Target, a DUF4280 domain-containing protein from Paenibacillus sp. KS1: MQPYVVAGATIKCNCGSSTSRLKVEKSHGVYIRGKVQLNVNDYKPNANIESFGLCSSRANPDVQRAGGPVRCNPNVATSWIYGKKDMLVGKQPALLNISQNSCMYQGTIRIVDNGQLS

Starting design, an 87-residue minibinder: SREARERAAERFMELLLKIAQGQEYDDEELDELSRALGADTAEFKELKERLKTTPDGEITIDQDEDGTILFKDKNGEAIRIAQFKAQ

Modelled complex:
């Protein structure tokens, strides 16, 4: 199975109430089975990373104020780690199924389905 | 073995992607994989040269139900460049 990740991949935050999806606003020009192949620079909230529903992280000040889960607004400031550094897609390392990121509210974001078979 | 052929096909696809993106690649490895996969054809050689001269073109990688790897260039022309025979 190919470890490469495409638009439509399913991602999960350990503080989120639901899974969400990866997307891209502009293709990098590489497609796997008609879906845009992603790179480690595809980490931007709303442009790449959709909301995980509700956030339950105690590091989120809004969770503390509400006394419970609040709407997830992903706060991701850096590119994915564990990309394939020697394989570029749009001049950035290819995104892999093992790649990880984190939200500033201490959520860990992992890829749970690379999107190629959906 | 089937596993070895699957790894060879994945590596072959990776090398084609490198060429299409203008990255350096091991040409001897590519040639060895093309022979091992039965993809050392005139069509493959033409594709390889086009990718080398226009490395920032759009590309599509497909694999059909019988395990055949299809590579489409920016013009949408599909080239059959490798095949698994899972029988």
């Amino acid at each position: 199975m190919q470890p490469y990740v495409v638009a439509g991949a399913t991602i999960k935050c350990n503080c989120g109430s639901s899974t969400s999806r990866l997307k891209v606003e502009k293709s990098h020009g590489v497609y796997i089975r008609g879906k845009v192949q992603l790179n480690v620079n595809d980490y931007k909230p709303n442009a790449n990373i959709e909301s995980f529903g509700l956030c339950s992280s105690r590091a989120n000040p809004d969770v503390q104020r509400a006394g419970g889960p609040v709407r997830c607004n992903p706060n991701v400031a850096t590119s994915w780690i564990y990309g394939k550094k020697d394989m570029l897609v749009g001049k950035q390392p290819a995104l892999l199924n093992i790649s990880q990121n984190s939200c500033m509210y201490q959520g860990t974001i992992r890829i749970v389905d690379n999107g190629q078979l959906s | 073995s089937r596993e070895a052929r699957e790894r060879a096909a994945e590596r072959f696809m990776e090398l084609l992607l490198k060429i299409a993106q203008g990255q350096e690649y091991d040409d001897e490895e590519l040639d060895e994989l093309s022979r091992a996969l039965g993809a050392d054809t005139a069509e493959f050689k033409e594709l390889k040269e086009r990718l080398k001269t226009t490395p920032d073109g759009e590309i599509t990688i497909d694999q059909d139900e019988d395990g055949t790897i299809l590579f489409k260039d920016k013009n949408g022309e599909a080239i059959r460049i490798a095949q698994f025979k899972a029988q």

The site on the target comprises a short strand, Val30 to Ile32, its flanking loops, the N-terminal stretch around Tyr4, and a loop from Lys84 to Lys91. The binder's first strand pairs with the target's strand through backbone hydrogen bonds, while its first helix and the loop after it lie against the target's Lys84 loop.

All structures and effects on binding here are computed, not measured. Every replacement is in the binder, and each mutant is made from and compared with the reference, the best design so far.

## Positions 14 and 56

Changing glutamate 14 to aspartate and aspartate 56 to glycine gives a better predicted binder: agree or disagree? Agree, by a wide margin, and both replacements are carried forward.

On the first helix, Asp14 keeps glutamate's hydrogen bond to target Tyr4, salt bridge with Lys84 and packing against Met87. It trades packing on Tyr4 for packing and a hydrogen bond with target Gln2, and binder Ile69 now reaches target Met1. Loop position 56 makes no steady contact either way. The shorter acid plausibly lets the helix sit closer, though the two effects cannot be separated.

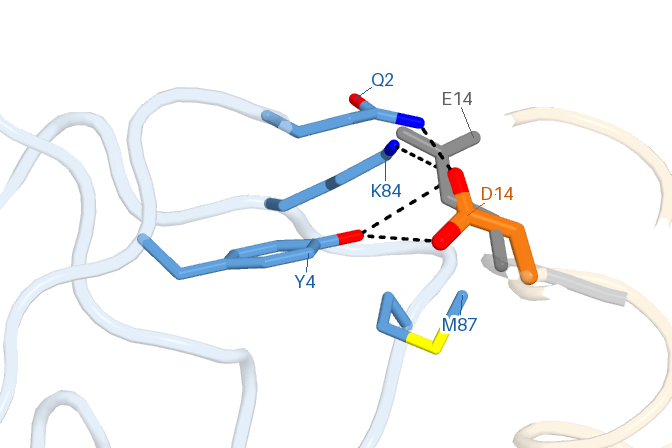
Glutamate 14 to aspartate, with the old side chain gray, the new one orange, and target Gln2, Tyr4, Lys84 and Met87 blue. Only one of the repeated predictions is pictured each time, with dashes for its possible hydrogen bonds; the description keeps to bonds found in a majority of the models.

## Positions 21 and 23

Do glutamine 21 to asparagine and glutamine 23 to glutamate strengthen binding? No, predicted binding gets much weaker.

Gln21, on the helix, hydrogen-bonds to the backbone of target Gly90, and Gln23, in the following loop, to that of Asp86 and Leu88. The new residues lose these bonds and only rest against target Leu88. Asparagine may be too short, and glutamate cannot donate a hydrogen bond to a backbone carbonyl.

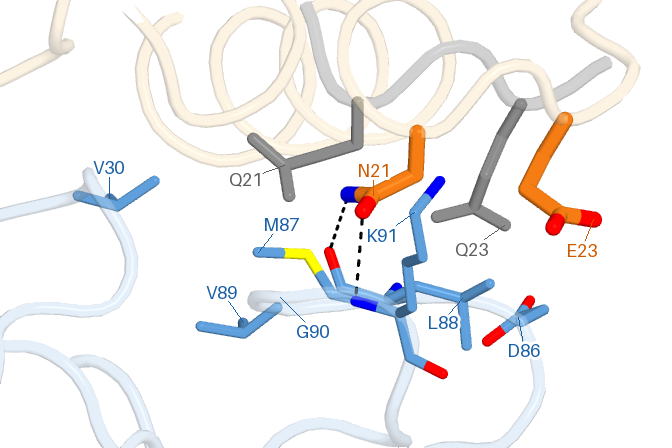
Glutamine 21 to asparagine and glutamine 23 to glutamate, with target Val30 and Asp86 through Lys91.

## Positions 10, 14 and 23

Are glutamate 10 to isoleucine, aspartate 14 to methionine and glutamine 23 to glutamate likely to make the binder stickier? No, it is predicted to be far less sticky, and cannot be placed reliably on the target.

In the reference, Glu10 lies against target Met1, while Asp14 and Gln23 supply polar bonds. Methionine cannot form Asp14's salt bridge, but any of the three replacements could contribute.

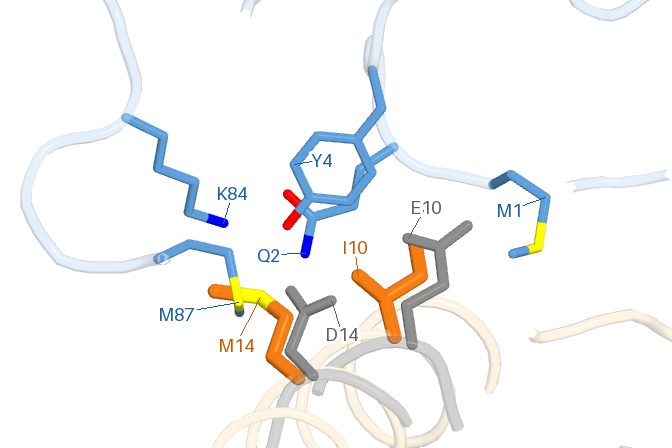
Aspartate 14 to methionine and glutamate 10 to isoleucine, laid onto the reference pose beside target Met1, Gln2, Tyr4, Lys84 and Met87.

## Position 14

The aspartate 14 to leucine mutant should bind better than the reference: agree or disagree? Disagree; it is predicted to bind far worse, with no dependable arrangement on the target.

Leucine has roughly aspartate's shape but cannot hydrogen-bond to target Gln2 and Tyr4 or balance the charge of Lys84. As the only replacement, it suggests that this spot needs polar chemistry, despite the greasy target Met87 alongside.

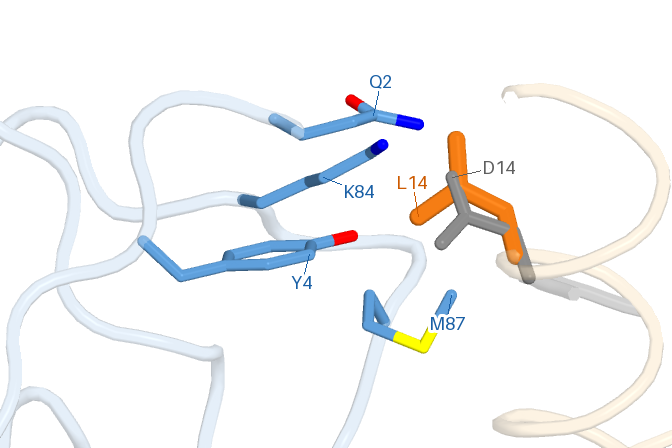
Aspartate 14 to leucine, laid onto the reference pose beside target Gln2, Tyr4, Lys84 and Met87.

## Positions 10, 18 and 59

Do glutamate 10 to threonine, lysine 18 to tyrosine and isoleucine 59 to valine strengthen binding? No, modelled binding weakens sharply, and the docking becomes uncertain.

The reference's Lys18, on the helix, pairs with target Asp86 and lies across Met87, while Ile59, on the strand, covers target Val30. Tyrosine adds a stiff ring, valine removes a carbon, and threonine shortens the reach toward target Met1. Which matters most is unresolved.

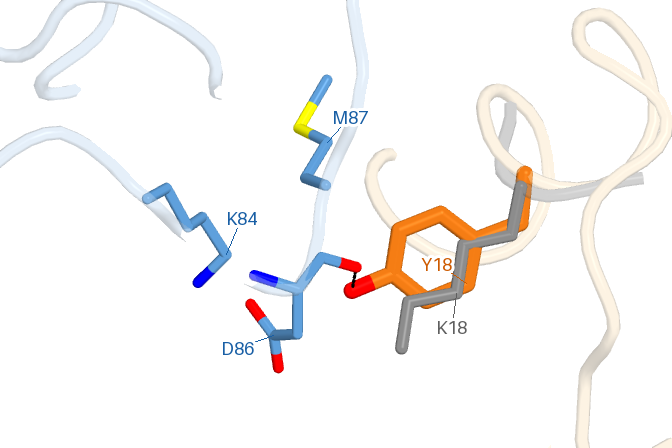
Lysine 18 to tyrosine, near target Lys84, Asp86 and Met87.

## Positions 23 and 59

Are glutamine 23 to asparagine and isoleucine 59 to methionine likely to make the binder stickier? No, likely much less sticky, and the prediction yields no trustworthy complex.

Asparagine keeps the amide but may fall short of the backbone of target Asp86 and Leu88. Flexible methionine may fit target Val30 less snugly than branched isoleucine.

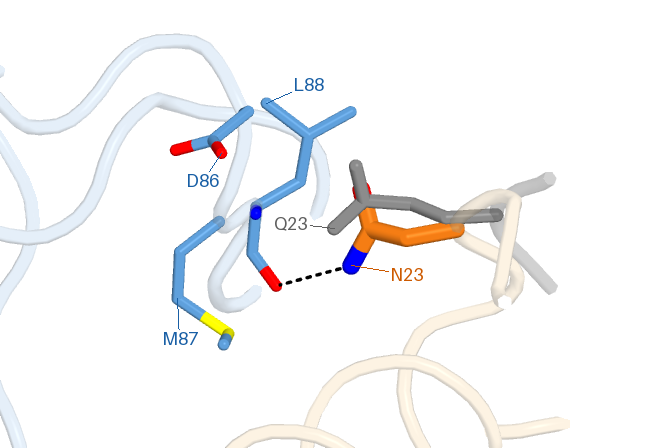
Glutamine 23 to asparagine, near target Asp86, Met87 and Leu88.

## Position 10

Changing glutamate 10 to aspartate improves on the reference: agree or disagree? Agree, it is predicted to bind better, and it becomes the reference.

Glu10 only packs against target Met1. Asp10 keeps that contact and adds a hydrogen bond to Met1's backbone, while binder Asp14 regains packing on target Tyr4. With the charge unchanged, the gain probably comes from a shorter side chain placing its carboxylate better.

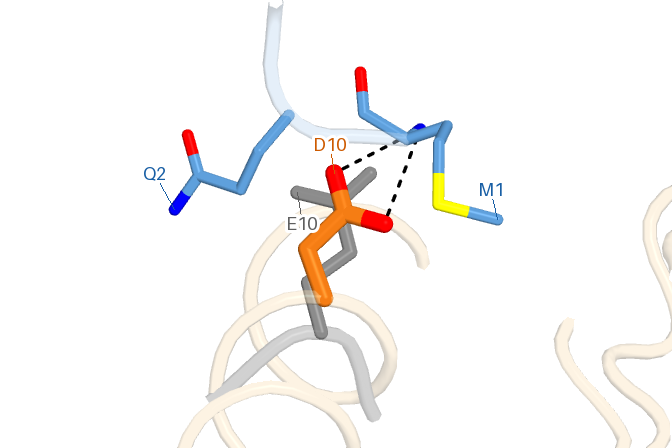
Glutamate 10 to aspartate, beside target Met1 and Gln2.

## Position 59

Does isoleucine 59 to leucine strengthen binding? No, computed binding gets much weaker.

Leu59 keeps the backbone hydrogen bonds to target Gly29 and Tyr31 but no longer packs on Val30. Binder Thr60 gains contact with target Tyr31, yet binder Gln63 loses its backbone bond to target Arg33. Isoleucine branches next to the backbone, a shape that suits strands and apparently fits Val30 better than its isomer does.

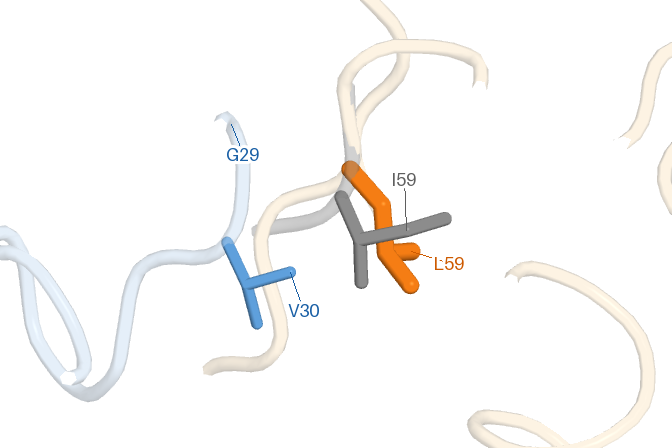
Isoleucine 59 to leucine, beside target Gly29 and Val30.

## Positions 17, 18 and 63

Are leucine 17 to isoleucine, lysine 18 to leucine and glutamine 63 to glutamate likely to make the binder stickier? Yes, it is predicted to be stickier, and all three are carried forward.

On the helix, Ile17 covers target Val30 and Met87 as leucine did, and Leu18 stays on Met87 while giving up the salt bridge with Asp86. On the strand, Glu63 exchanges contact with target Met1 and a backbone bond to Arg33 for packing and a salt bridge with that arginine.

Elsewhere, binder Met13 settles against target Met1 and Tyr4, and binder Asp10 adds a bond to target Gln2's backbone. Binder Gln23 lets go of target Asp86 and Met87. The new charge pair and more hydrophobic helix face may both help, but neither is tested alone.

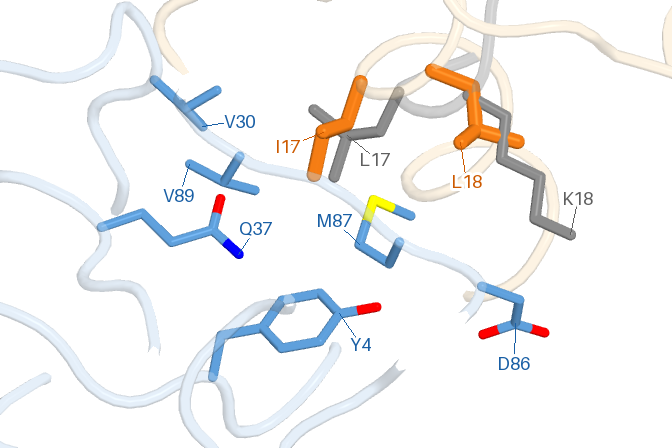
Leucine 17 to isoleucine and lysine 18 to leucine, among target residues including Val30, Asp86 and Met87.

## Positions 41 and 59

The mutant with threonine 41 to glutamate and isoleucine 59 to leucine binds better: agree or disagree? Disagree; its predicted binding is far worse.

Loop position 41 has no steady target contact before or after. Leu59 again keeps its backbone pairing but loses target Val30, making it the likelier cause. Binder Ile61 also slips off target Met1.

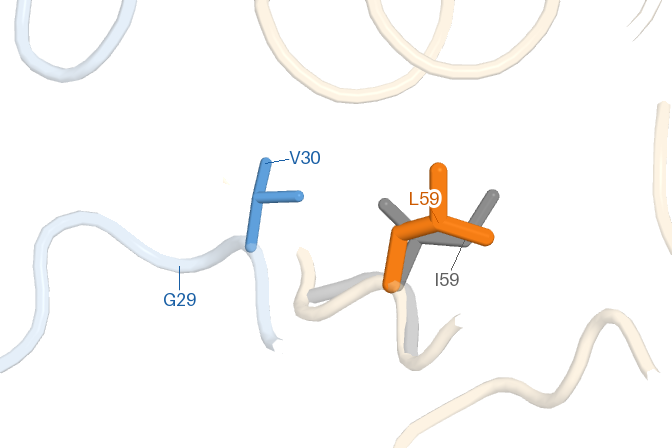
Isoleucine 59 to leucine, with target Gly29 and Val30.

## Positions 12, 53 and 72

Do phenylalanine 12 to leucine, threonine 53 to alanine and lysine 72 to threonine strengthen binding? No, predicted binding falls steeply.

These positions, on the first helix, third helix and second strand, never touch the target steadily, so their own contacts cannot explain it. Yet binder Asp10, Met13 and Glu63 lose contacts with target Gln2, Ile32 and Arg33, respectively, perhaps because the binder's internal packing shifts.

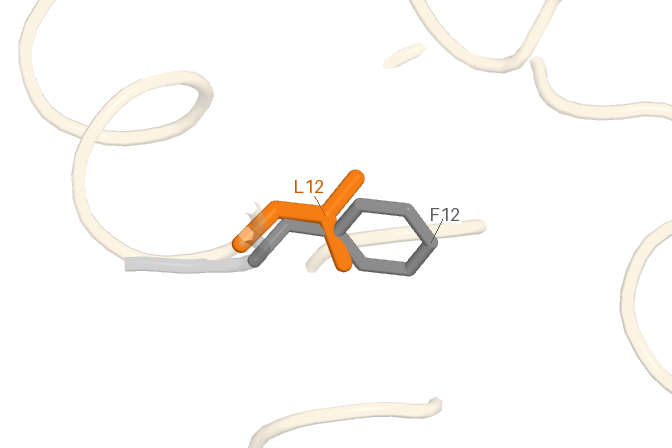
Phenylalanine 12 to leucine, with no target residue near enough to draw.

## Positions 59 and 60

Are isoleucine 59 to leucine and threonine 60 to serine likely to make the binder stickier? No, it is predicted to be less sticky.

Leu59 leaves target Val30, and Ser60, lacking threonine's methyl group, only grazes target Tyr31. Binder Asp10 also loses its bonds to the backbone of target Met1 and Gln2. The contacts do not explain why this drop is milder than in the earlier Leu59 mutants.

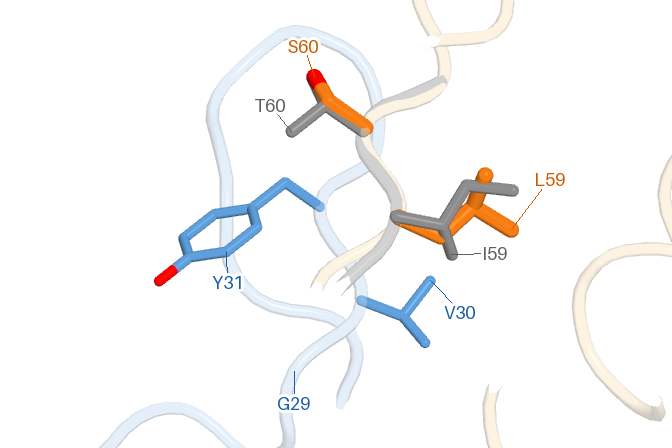
Isoleucine 59 to leucine and threonine 60 to serine, beside target Gly29, Val30 and Tyr31.

## Positions 21, 23 and 62

Changing glutamine 21 to asparagine, glutamine 23 to phenylalanine and aspartate 62 to tryptophan gives a better binder: agree or disagree? Disagree; it is modelled to bind far worse, with no convincing placement.

The reference's Gln21 bonds to the backbone of target His28 and Gly90 and packs against Val30 and Val89, a span asparagine may not manage. Phenylalanine cannot reproduce Gln23's bond to target Leu88. Tryptophan adds bulk to the strand where Asp62 only brushes target Met1 and Arg33.

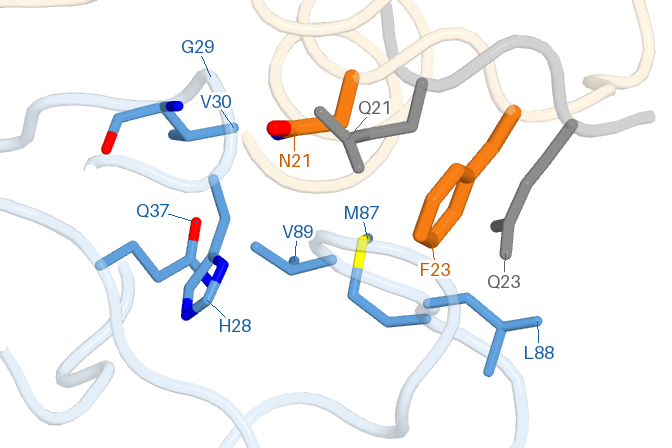
Glutamine 21 to asparagine and glutamine 23 to phenylalanine, laid onto the reference pose near target His28, Val30, Leu88 and Val89.

## Positions 23, 59 and 62

Do glutamine 23 to tyrosine, isoleucine 59 to tyrosine and aspartate 62 to leucine strengthen binding? No, predicted binding is much weaker, and the binder's position is unclear.

Large rings replace the amide that bonds to target Leu88 and the compact side chain on target Val30, so crowding is plausible. Leucine's effect at the marginal position 62 cannot be separated.

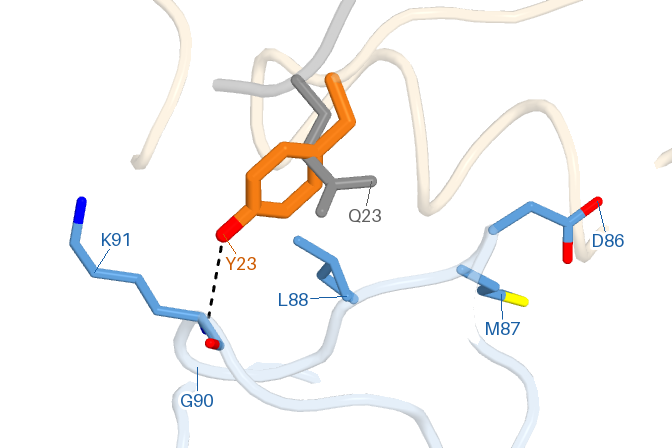
Glutamine 23 to tyrosine, near target Asp86, Met87, Leu88, Gly90 and Lys91.

## Positions 18, 23 and 63

Are leucine 18 to lysine, glutamine 23 to aspartate and glutamate 63 to leucine likely to make the binder stickier? No, it is expected to be far less sticky, and no reliable complex emerges.

Leucine cannot keep the salt bridge with target Arg33, and aspartate lacks the amide that Gln23 offers target Leu88. Lys18 is compatible with earlier references, so the other two replacements seem likelier causes.

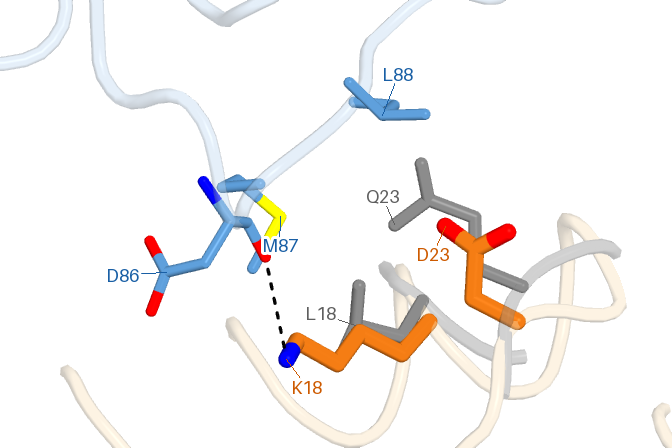
Glutamine 23 to aspartate and leucine 18 to lysine, near target Asp86, Met87 and Leu88.

## Positions 60 and 83

The mutant with threonine 60 to serine and glutamine 83 to isoleucine binds better: agree or disagree? Disagree; it is predicted to bind worse.

Ser60 again makes only slight contact with target Tyr31, and Ile83, in a loop, loses glutamine's faint touch on target Met1. Binder Met13 and Ile61 also come off target Ile32 and Met1, respectively. The missing methyl group may matter, though serine is never tried alone.

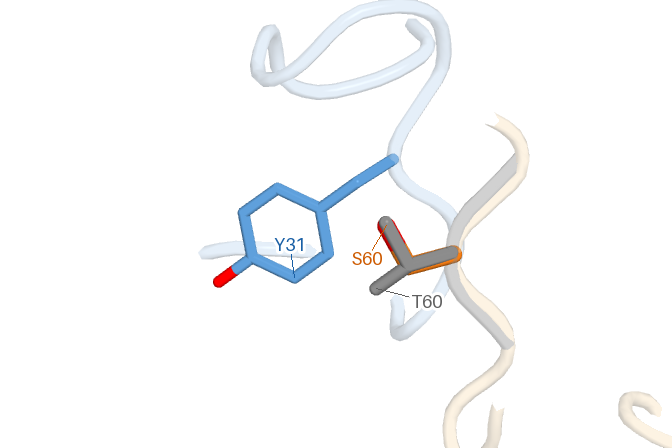
Threonine 60 to serine, beside target Tyr31.

## Positions 59 and 82

Do isoleucine 59 to leucine and alanine 82 to asparagine strengthen binding? No, computed binding gets weaker.

Position 82, on the third strand, has no steady target contact either way. Leu59 loses both its backbone pairing and its packing on target Val30. Binder Ile61 instead bonds to target Gly29 and covers Val30, suggesting that the strand has slid along. Binder Asp10 loses its bonds to the target's N-terminus.

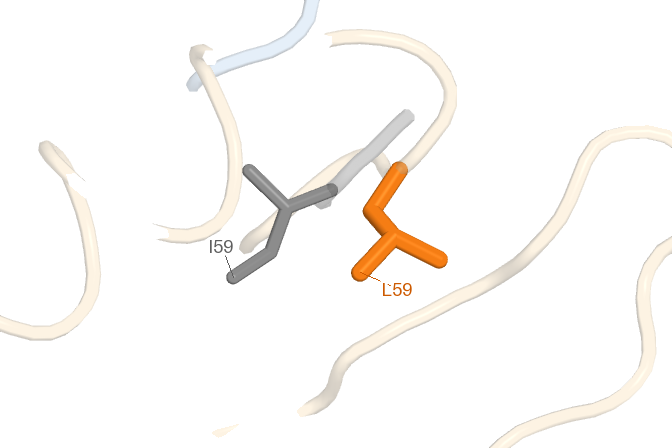
Isoleucine 59 to leucine, with the old binder laid onto the new pose and no target residue near enough to draw.

## What the predictions favor

The best design overall carries Asp10, Asp14, Ile17, Leu18, Gly56 and Glu63. It is predicted to bind far better than the start, with a confidently modelled interface.

Final sequence: SREARERAADRFMDLLILIAQGQEYDDEELDELSRALGADTAEFKELKERLKTTPGGEITIDEDEDGTILFKDKNGEAIRIAQFKAQ

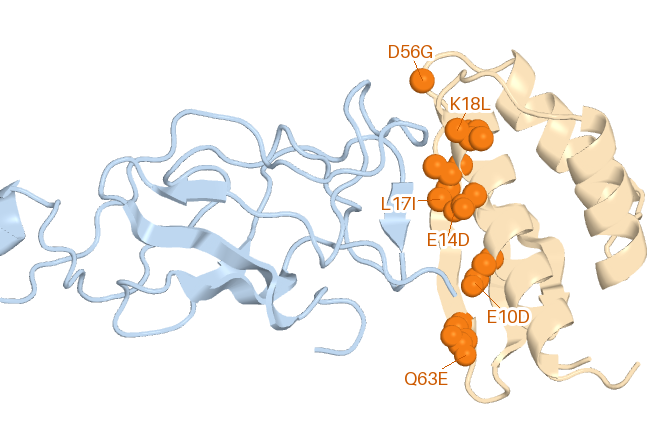
The final complex, with the target pale blue, the binder pale orange, and side chains that differ from the start as orange spheres.

On the binder's helix, the predictions favor short acids at 10 and 14, the first for the backbone of target Met1 and Gln2, the second for Gln2, Tyr4 and Lys84. Hydrophobic side chains at 13, 17 and 18 cover target Met1, Tyr4, Val30, Ile32 and Met87. Glutamines at binder 21 and 23 reach the target's loop backbone, and every mutant altering them fares far worse, though always with multiple replacements.

On the binder's strand, the predictions favor backbone pairing through 59 and 61, isoleucine at 59 against target Val30, threonine at 60 against Tyr31, and glutamate at 63 opposite Arg33. The clearest things to avoid, each tested alone, are leucine at 14 and leucine at 59. Replacements away from the interface also call for care, since they can lower predicted binding without touching the target.